The target is a bacterial acetyltransferase of the GNAT family.

Target sequence: MHTSSQRGAYRISTDPQQLDLAAVHAYLAQSYWSPGVARERVERAAANSLCFGLFHGAQQVGFARVVTDKTTFAYLADVYILEAYRGQGLSKWLMQTILAHPDLQGLRRFMLATRDAHSLYAQFGFTALANPGRLMEMHRPAA

Starting minibinder: REFNIEIVAFFLKDVKTEEELIAALREFYAYDDAPGSSKSYELTEAELKEIVRQFRERGYGKDLQ

This is the structural model for those sequences.
Amino acid sequence: MHTSSQRGAYRISTDPQQLDLAAVHAYLAQSYWSPGVARERVERAAANSLCFGLFHGAQQVGFARVVTDKTTFAYLADVYILEAYRGQGLSKWLMQTILAHPDLQGLRRFMLATRDAHSLYAQFGFTALANPGRLMEMHRPAA
Amino acid sequence: REFNIEIVAFFLKDVKTEEELIAALREFYAYDDAPGSSKSYELTEAELKEIVRQFRERGYGKDLQ
Repeated sequence: MHTSSQRGAYRISTDPQQLDLAAVHAYLAQSYWSPGVARERVERAAANSLCFGLFHGAQQVGFARVVTDKTTFAYLADVYILEAYRGQGLSKWLMQTILAHPDLQGLRRFMLATRDAHSLYAQFGFTALANPGRLMEMHRPAA
Repeated sequence: REFNIEIVAFFLKDVKTEEELIAALREFYAYDDAPGSSKSYELTEAELKEIVRQFRERGYGKDLQ
């Protein structure tokens, strides 16, 4: 089920047909976490995730992507607000909307990685891992 | 600078006094709320006055003590 909410001049939608994936790709390719990412990888990742588009009128000004089985686990990725739209509470509203989404209730674990947004996510109950030694990864650089 | 009063009002719906509202507004806008930012968005006194004015104009401050 696609959801939509509106506050003032801004709207958040999970409808994949409303996403401006060209805009999403343009931002992500310049981000610190996915520099140079190919457009096709952005499209494929979005098609296989629950995505949130944040809009000002017709313009997409923010995004978030949730990798999830909607039952046990979620991973929050690729959160951004365009720089001109920061300082207005839009990230907080985006996070509230994500965490209130009916398909994201009851999960045992909701994870993310961030370089510099710890204070944002802490406001919504995210913490450092209690036991980081229990998590392992297979890292493939330049993927 | 846009303040997006409807978003702010949602997050601050539980404040009881104007003094609490002012403190909460300063905290709400003080931090960059997006990844990749190290900026502070501290309100000026003029901006604070304008936010409080818009808040009351739209009916959100009706029950403040």

Every structure and outcome here is computed, so the verdicts reflect predicted interfaces rather than measured affinities.

## Mutant 1

Q: Is the predicted effect of Ile7Tyr with Tyr29Asn on affinity positive, negative, or null?

A: Negative. The binder's first helix gains an aromatic ring and its second loses one. Neither this mutant nor the starting design docks convincingly, so contacts cannot explain the decline. The starting design remains the template, the best design so far, on which each mutant is built.

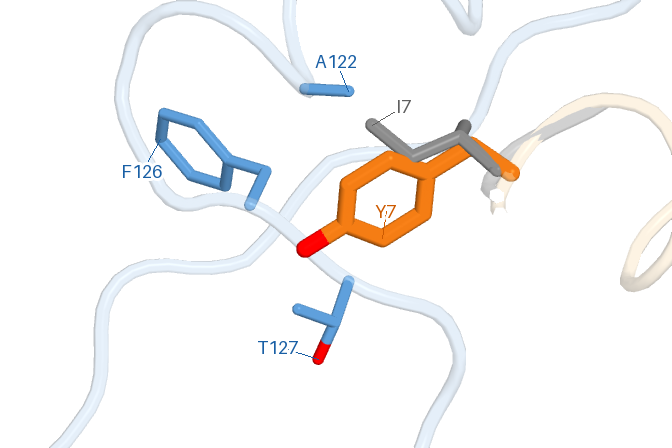
Ile7Tyr near target Ala122, Phe126 and Thr127, with the old binder laid onto the new pose, the old side chain gray, the new one orange and target residues blue. These views use one predicted model apiece and draw its polar contacts as dashes; the description keeps to bonds found in a majority of the models.

## Mutant 2

Q: If we introduce Ala34Thr, should we expect the binder to improve?

A: No, expect no meaningful change. Threonine adds a branch and a hydroxyl to a binder loop, but the docking stays uncertain. The template keeps alanine.

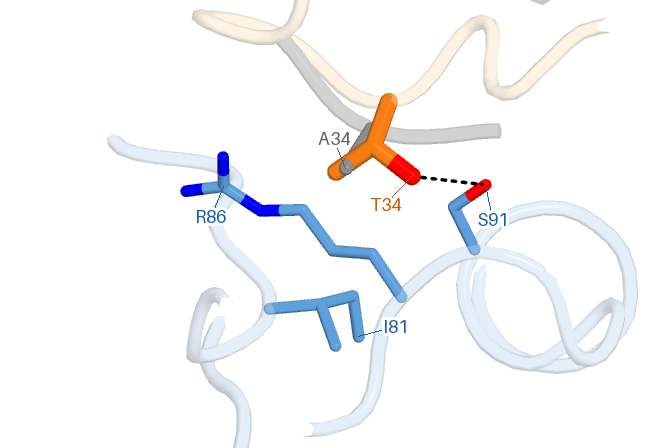
Ala34Thr with target Ile81, Arg86 and Ser91.

## Mutant 3

Q: Do Glu2Leu and Ala34Gln hurt predicted binding?

A: Yes, they hurt. The binder loses a negative charge near its N-terminus and gains a long polar side chain in the loop. With no reliable placement to inspect, neither can be singled out, and both are dropped.

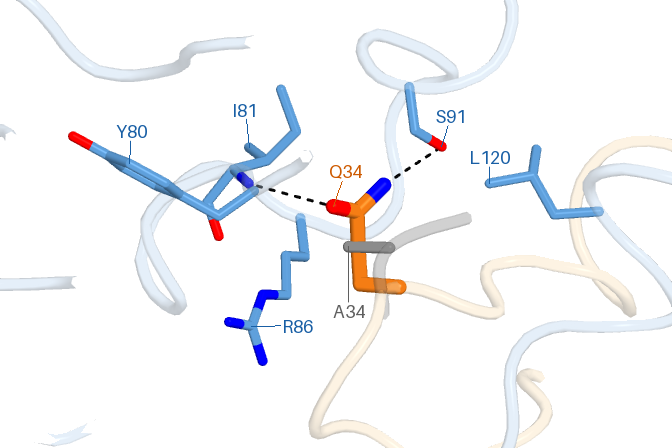
Ala34Gln among target Tyr80, Ile81, Arg86, Ser91 and Leu120.

## Mutant 4

Q: Does Arg1Thr weaken or strengthen the binder's modelled grip?

A: It weakens it. The binder's first residue goes from long and positive to short and neutral. The complex is too uncertain to show why that matters, but arginine stays.

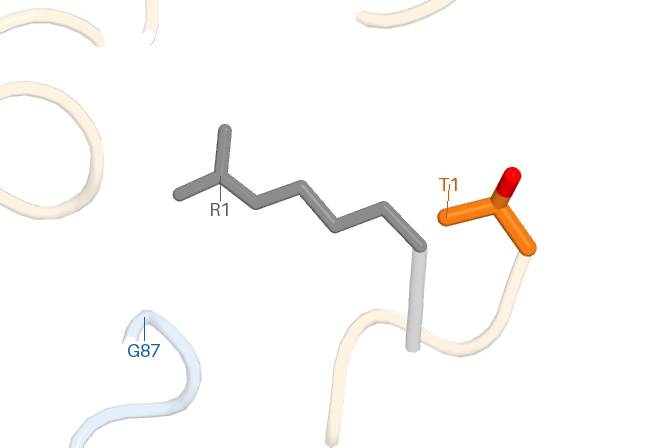
Arg1Thr beside target Gly87.

## Mutant 5

Q: What do Phe10Leu and Phe28Asn do to predicted complex formation?

A: They disfavor it. Two binder helices each give up an aromatic ring. Losing hydrophobic surface could affect the fold or the interface, but there are no trustworthy contacts to check. Both mutations are discarded.

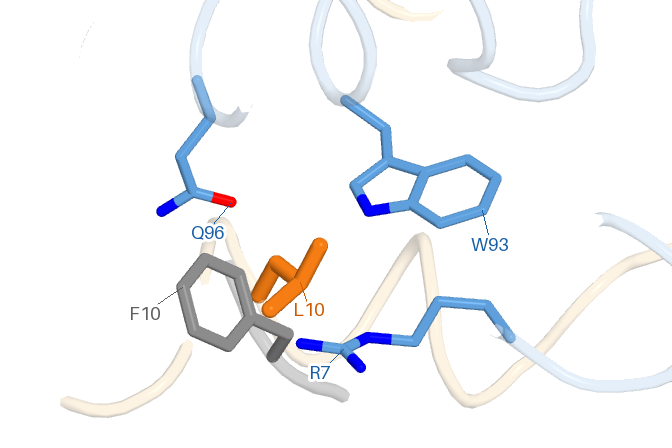
Phe10Leu with target Arg7, Trp93 and Gln96.

## Mutant 6

Q: Imagine the template with only Ile7Ala and Ala34Thr changed. How would its predicted affinity compare?

A: It would be lower. The binding mode is still unresolved, but Ala34Thr alone makes little difference, so suspicion falls on shrinking the hydrophobic Ile7 in the binder's first helix. The template stands.

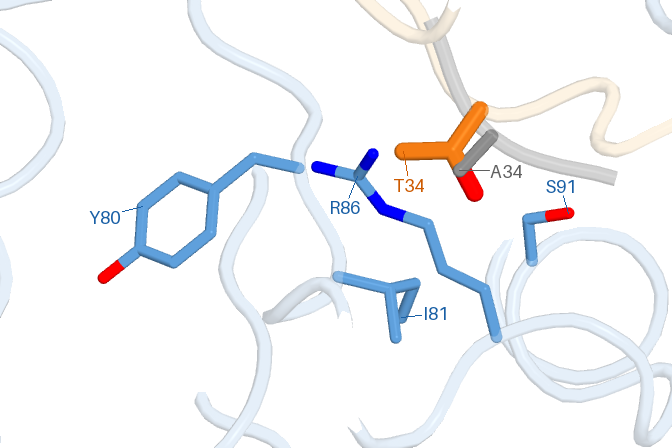
Ala34Thr near target Tyr80, Ile81, Arg86 and Ser91.

## Mutant 7

Q: Is the computed effect of Phe3Tyr with Pro35Gly positive, negative, or null?

A: Negative. One mutation adds a hydroxyl near the binder's N-terminus, and the other swaps a rigid loop residue for the most flexible one. A floppier loop might cost more to order, though without a dependable pose that is a guess. Neither is kept.

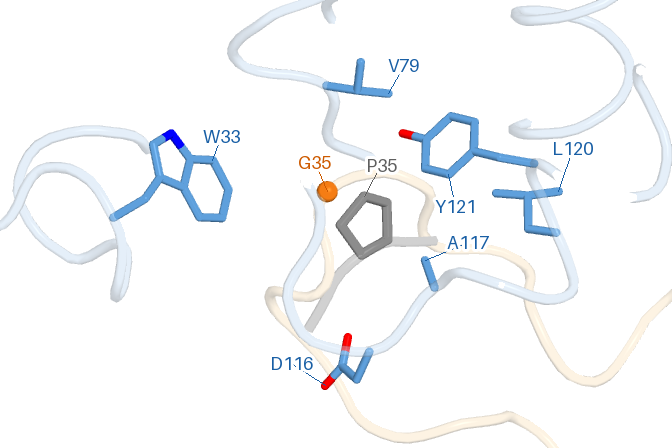
Pro35Gly among target Trp33, Val79, Asp116, Ala117, Leu120 and Tyr121.

## Mutant 8

Q: Should we expect Asn4Ser and Pro35Ile to improve the binder?

A: No, expect about the same result. Binder position 4 stays polar and position 35 stays hydrophobic, which may be why little changes. The docking remains unsettled, and the template is retained.

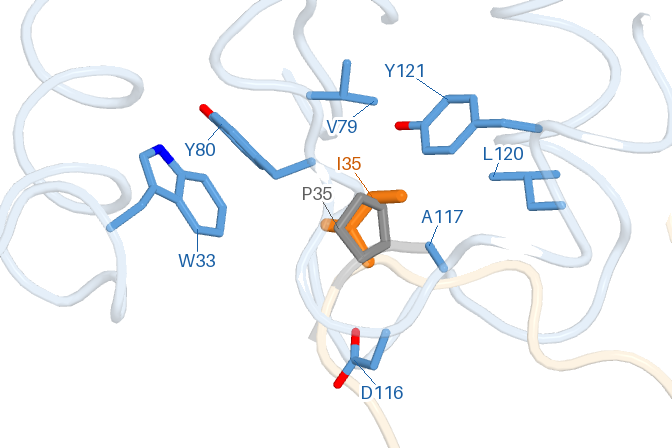
Pro35Ile with target Trp33, Val79, Tyr80, Ala117 and Tyr121.

## Mutant 9

Q: Are Arg1Tyr and Phe11Val predicted to hurt binding?

A: No, predicted binding is essentially unchanged. The binder gains a ring at its N-terminus and loses one from its first helix. Both could be harmless or they could cancel, and the uncertain complex cannot tell us which. Neither carries forward.

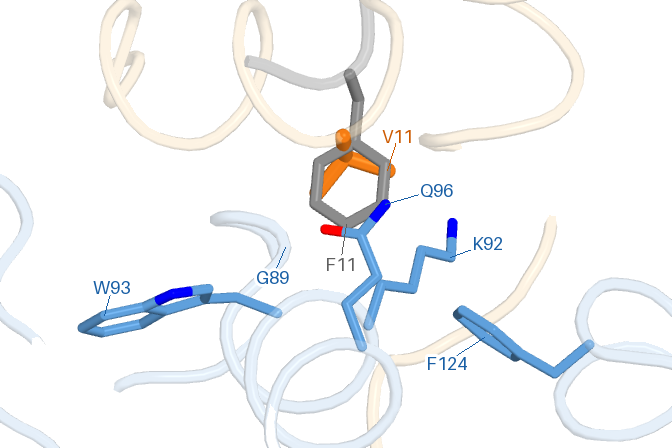
Phe11Val near target Gly89, Lys92, Trp93, Gln96 and Phe124.

## Mutant 10

Q: Do Asn4Asp and Phe10Pro weaken or strengthen the modelled grip?

A: They strengthen it, and the binder now settles into a credible position. Its Asp4, in the N-terminal loop, brushes target Gly8 and Ala9, while its Pro10, in the first helix, rests against target Arg7.

Proline usually strains a helix, but its compact ring may suit this spot, and the added negative charge may be welcome near an arginine. The credit cannot be divided. Both mutations enter the new template.

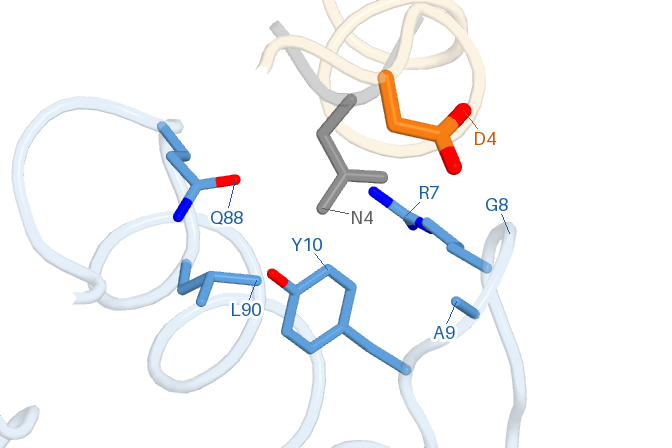
Asn4Asp with target Arg7, Gly8, Ala9, Tyr10, Gln88 and Leu90.

## Mutant 11

Q: What is the predicted outcome of Thr44Ser for complex formation?

A: It is essentially unaffected. Neither side chain at this binder loop position makes lasting contact with the target, so removing a methyl group plausibly matters little. Binder Asp33 slips off target Leu120 at no evident cost. The template keeps Thr44.

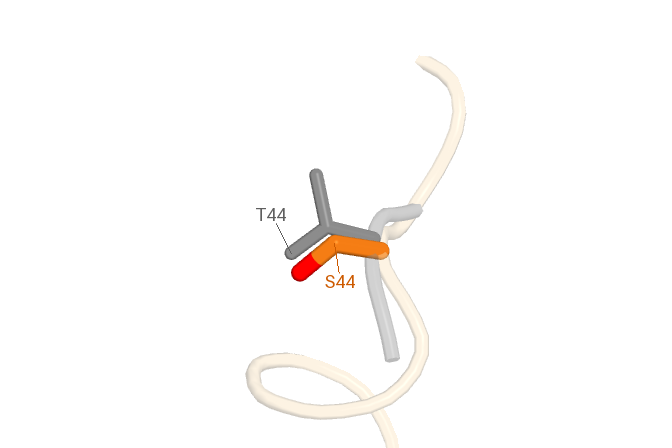
Thr44Ser, with no target residue close enough to draw.

## Mutant 12

Q: Imagine a binder that differs from the template only by Tyr31Thr. How would its predicted affinity compare?

A: It would be much higher. At the end of the binder's second helix, tyrosine only grazes target Lys92. Threonine hydrogen-bonds to that lysine and uses its backbone to bond with target Gln123.

The gains spread. Binder Asp32 leaves target Arg86 and bonds to the backbone of target Gln88 and Gly89, and binder Asp4 bonds to the backbone of target Ala9. A small polar residue probably lets the partners seat more closely than the bulky ring allows. This mutant becomes the template.

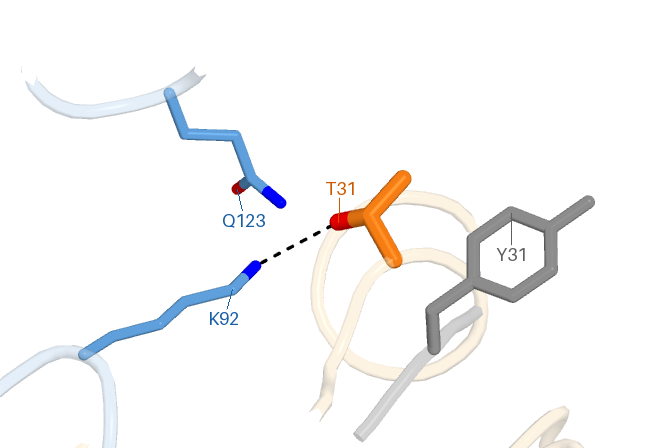
Tyr31Thr with target Lys92 and Gln123.

## Mutant 13

Q: Is the predicted effect of Gly36Asn on affinity positive, negative, or null?

A: Strongly negative. In the binder's loop, Gly36 makes a backbone hydrogen bond to target Asp116. Asparagine gives that up, bonding instead to target Tyr27 and Arg86 and leaning on target Trp33. Nearby, binder Asp32 loses target Gly87, while binder Asp33 bonds to the backbone of target Gly87 and Gln88.

The new bonds look attractive, but making room for a side chain seems to pull the loop out of a better arrangement. Glycine stays.

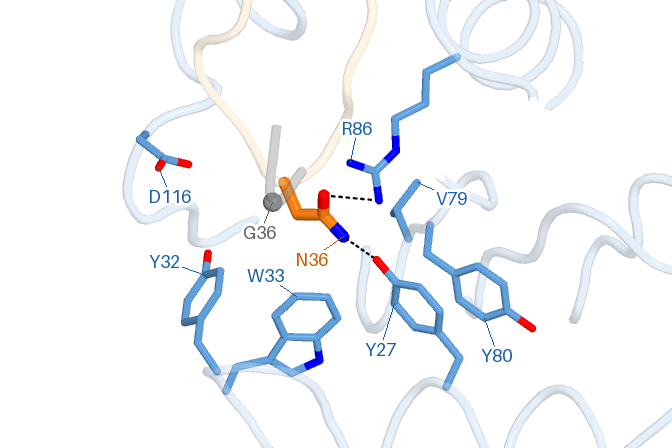
Gly36Asn among target Tyr27, Trp33, Arg86 and Asp116.

## Mutant 14

Q: If we introduce Ala34Phe and Ser37Gly, should we expect an improvement?

A: No, expect a steep decline. Binder Ala34 sits against target Arg86, whereas phenylalanine lies against target Val79 and Tyr80. Binder position 37 loses its faint contact with target Arg86, and binder Asp33 loses both its hydrogen bond to target Ser119 and its contact with target Leu120.

The ring may displace the loop, or glycine may loosen it. This pair cannot separate the two, and both are rejected.

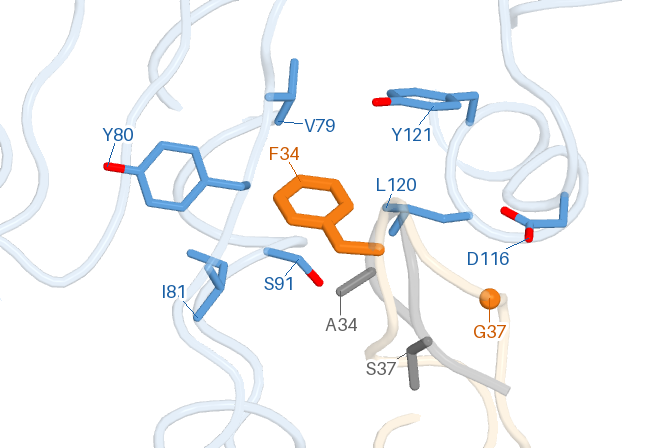
Ala34Phe and Ser37Gly with target Val79, Tyr80, Asp116 and Leu120.

## Mutant 15

Q: Does Ser37Gly alone hurt predicted binding?

A: Yes, badly, so the previous decline need not be phenylalanine's doing. Serine and glycine both just skim target Arg86 and Asp116, so direct contacts do not explain it. Elsewhere, binder Tyr41 comes off target Arg86 and binder Asp33 off target Leu120, although binder Asp32 gains a hydrogen bond to target Ser91.

A second glycine beside the binder's Gly36 may leave the loop too flexible. The template keeps serine.

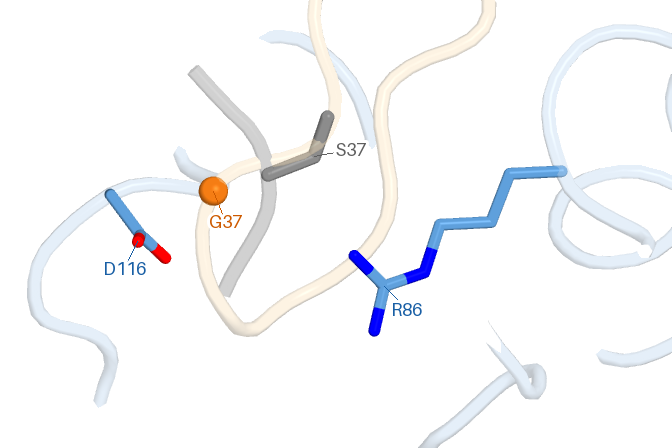
Ser37Gly beside target Arg86 and Asp116.

## Mutant 16

Q: Does Phe28Tyr weaken or strengthen the computed grip?

A: It weakens it sharply. Phe28, in the binder's second helix, lies against target Gly89 and Lys92 and bonds to that lysine through its backbone. Tyrosine keeps all this and adds a hydrogen bond to the backbone of target Gly89.

However, binder Phe11 loses its packing against target Lys92 and Trp93, and binder Glu6 loses target Arg7. Accommodating the hydroxyl appears to nudge the first helix away, a poor trade for the extra bond. Phenylalanine remains.

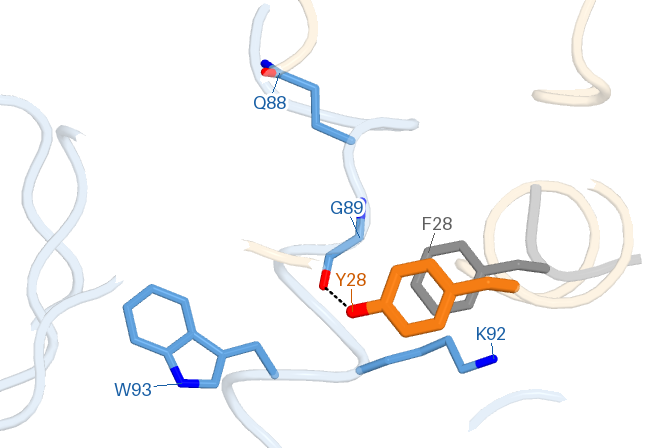
Phe28Tyr with target Gln88, Gly89, Lys92 and Trp93.

## Mutant 17

Q: How do Ser37Gly and Tyr41Lys affect predicted complex formation?

A: They strongly disfavor it. In the binder's loop, Tyr41 covers target Arg86 and Gly87, while lysine finds no stable partner, perhaps because it shares arginine's charge. Binder Gly37 gains a backbone hydrogen bond to target Asp116 and binder Ser38 meets target Arg86, but binder Asp33 again loses target Leu120.

Ser37Gly is very costly alone, so we can only say that lysine fails to rescue it. Neither is adopted.

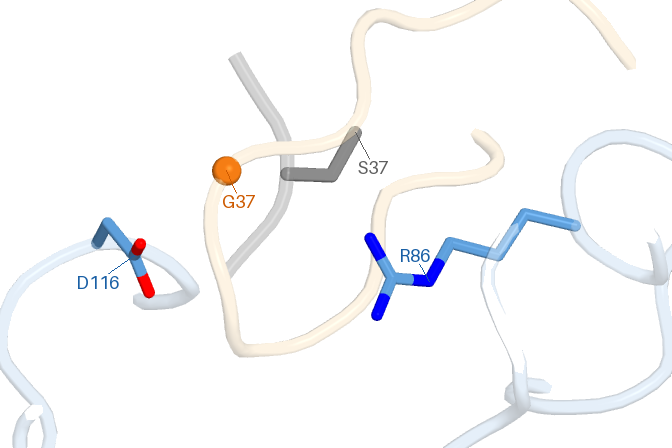
Ser37Gly near target Arg86 and Asp116.

## Mutant 18

Q: Imagine the template with Pro35Glu as its only change. How would its predicted affinity compare?

A: It would be lower. The binder's loop proline nestles against target Trp33, Val79 and Ala117. Glutamate keeps those contacts and adds hydrogen bonds to target Tyr32, Thr114 and Tyr121, but it brings a negative charge close to target Asp116.

Repulsion, the cost of burying a charge and the loss of proline's stiffness may together outweigh the new bonds. The template keeps proline.

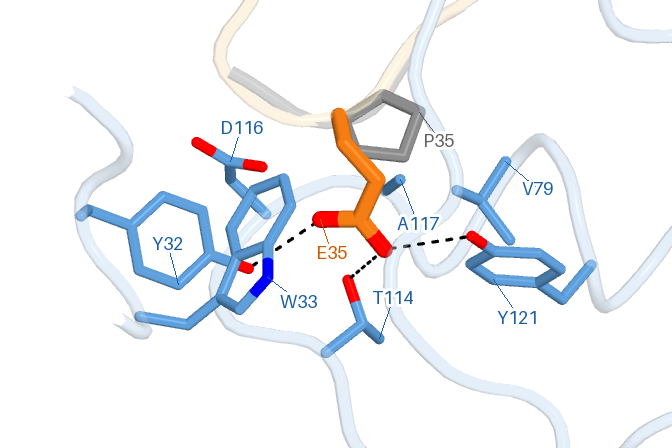
Pro35Glu among target Tyr32, Trp33, Val79, Thr114, Asp116, Ala117 and Tyr121.

## Mutant 19

Q: Is the predicted effect of Pro35Gln with Gly36Asn positive, negative, or null?

A: Strongly negative. Binder Gln35 abandons proline's hydrophobic contacts, bonding to the backbone of target Val79 and resting on target Tyr80. Binder Asn36 again lacks glycine's bond to target Asp116, and binder Asp33 loses its hydrogen bonds to target Ser91 and Ser119.

The loop appears to shift. Gly36Asn causes a large decline by itself, so glutamine's share is unclear. Both are dropped.

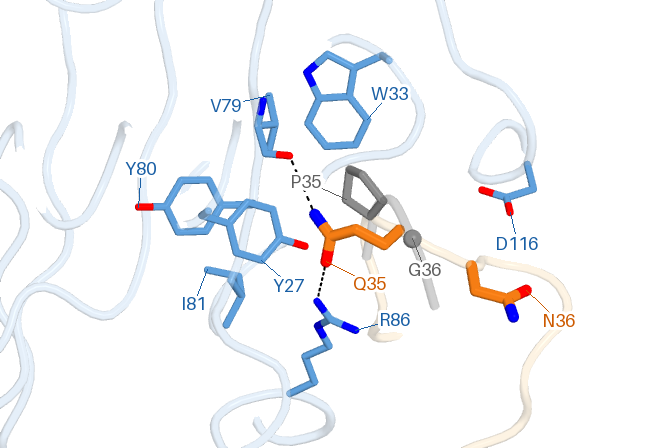
Pro35Gln and Gly36Asn with target Trp33, Val79, Tyr80, Arg86 and Asp116.

## What the predictions favor

The best design overall is mutant 12, carrying Asn4Asp, Phe10Pro and Tyr31Thr. Its modelled interface is confident, and it is predicted to bind far better than the starting design.

Final sequence: REFDIEIVAPFLKDVKTEEELIAALREFYATDDAPGSSKSYELTEAELKEIVRQFRERGYGKDLQ

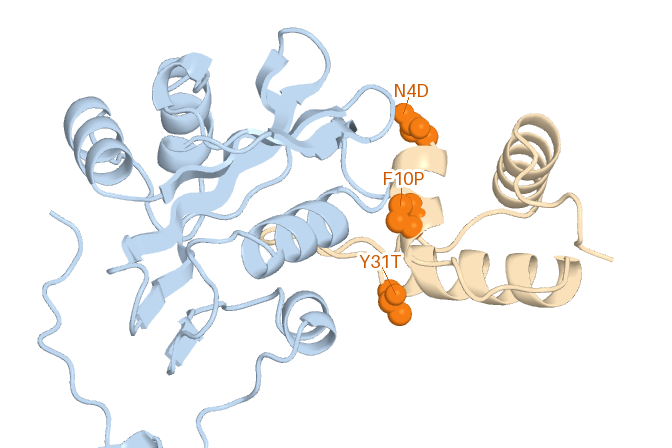
The final complex, with the target pale blue, the binder pale orange and the side chains that differ from the start as orange spheres.

The predictions favor hydrophobic side chains against the target's Gly89 to Gln96 stretch, supplied by binder Ile7, Phe11 and Phe28, with no added hydroxyl at position 28. At binder position 31, small, polar threonine is much preferred to tyrosine and bonds to target Lys92 and Gln123. Binder Asp4 and Pro10, supported only as a pair, meet the target around Arg7 to Ala9.

The binder's loop carries much of the rest. Its Asp32 accepts hydrogen bonds from the backbone of target Gly87 to Gly89, and its Asp33 bonds to target Ser91 and Ser119. Binder Ala34 and Tyr41 lie against target Arg86, and uncharged Pro35 fills the patch at target Trp33, Val79 and Ala117. Glycine is favored at binder position 36, where the backbone reaches target Asp116, and serine at position 37.

The modelling argues against asparagine at binder position 36, glycine at 37 and an acid at 35 next to target Asp116. It also warns against chasing hydrogen bonds that disturb neighboring contacts, since several mutants gain bonds and are still predicted to bind less well.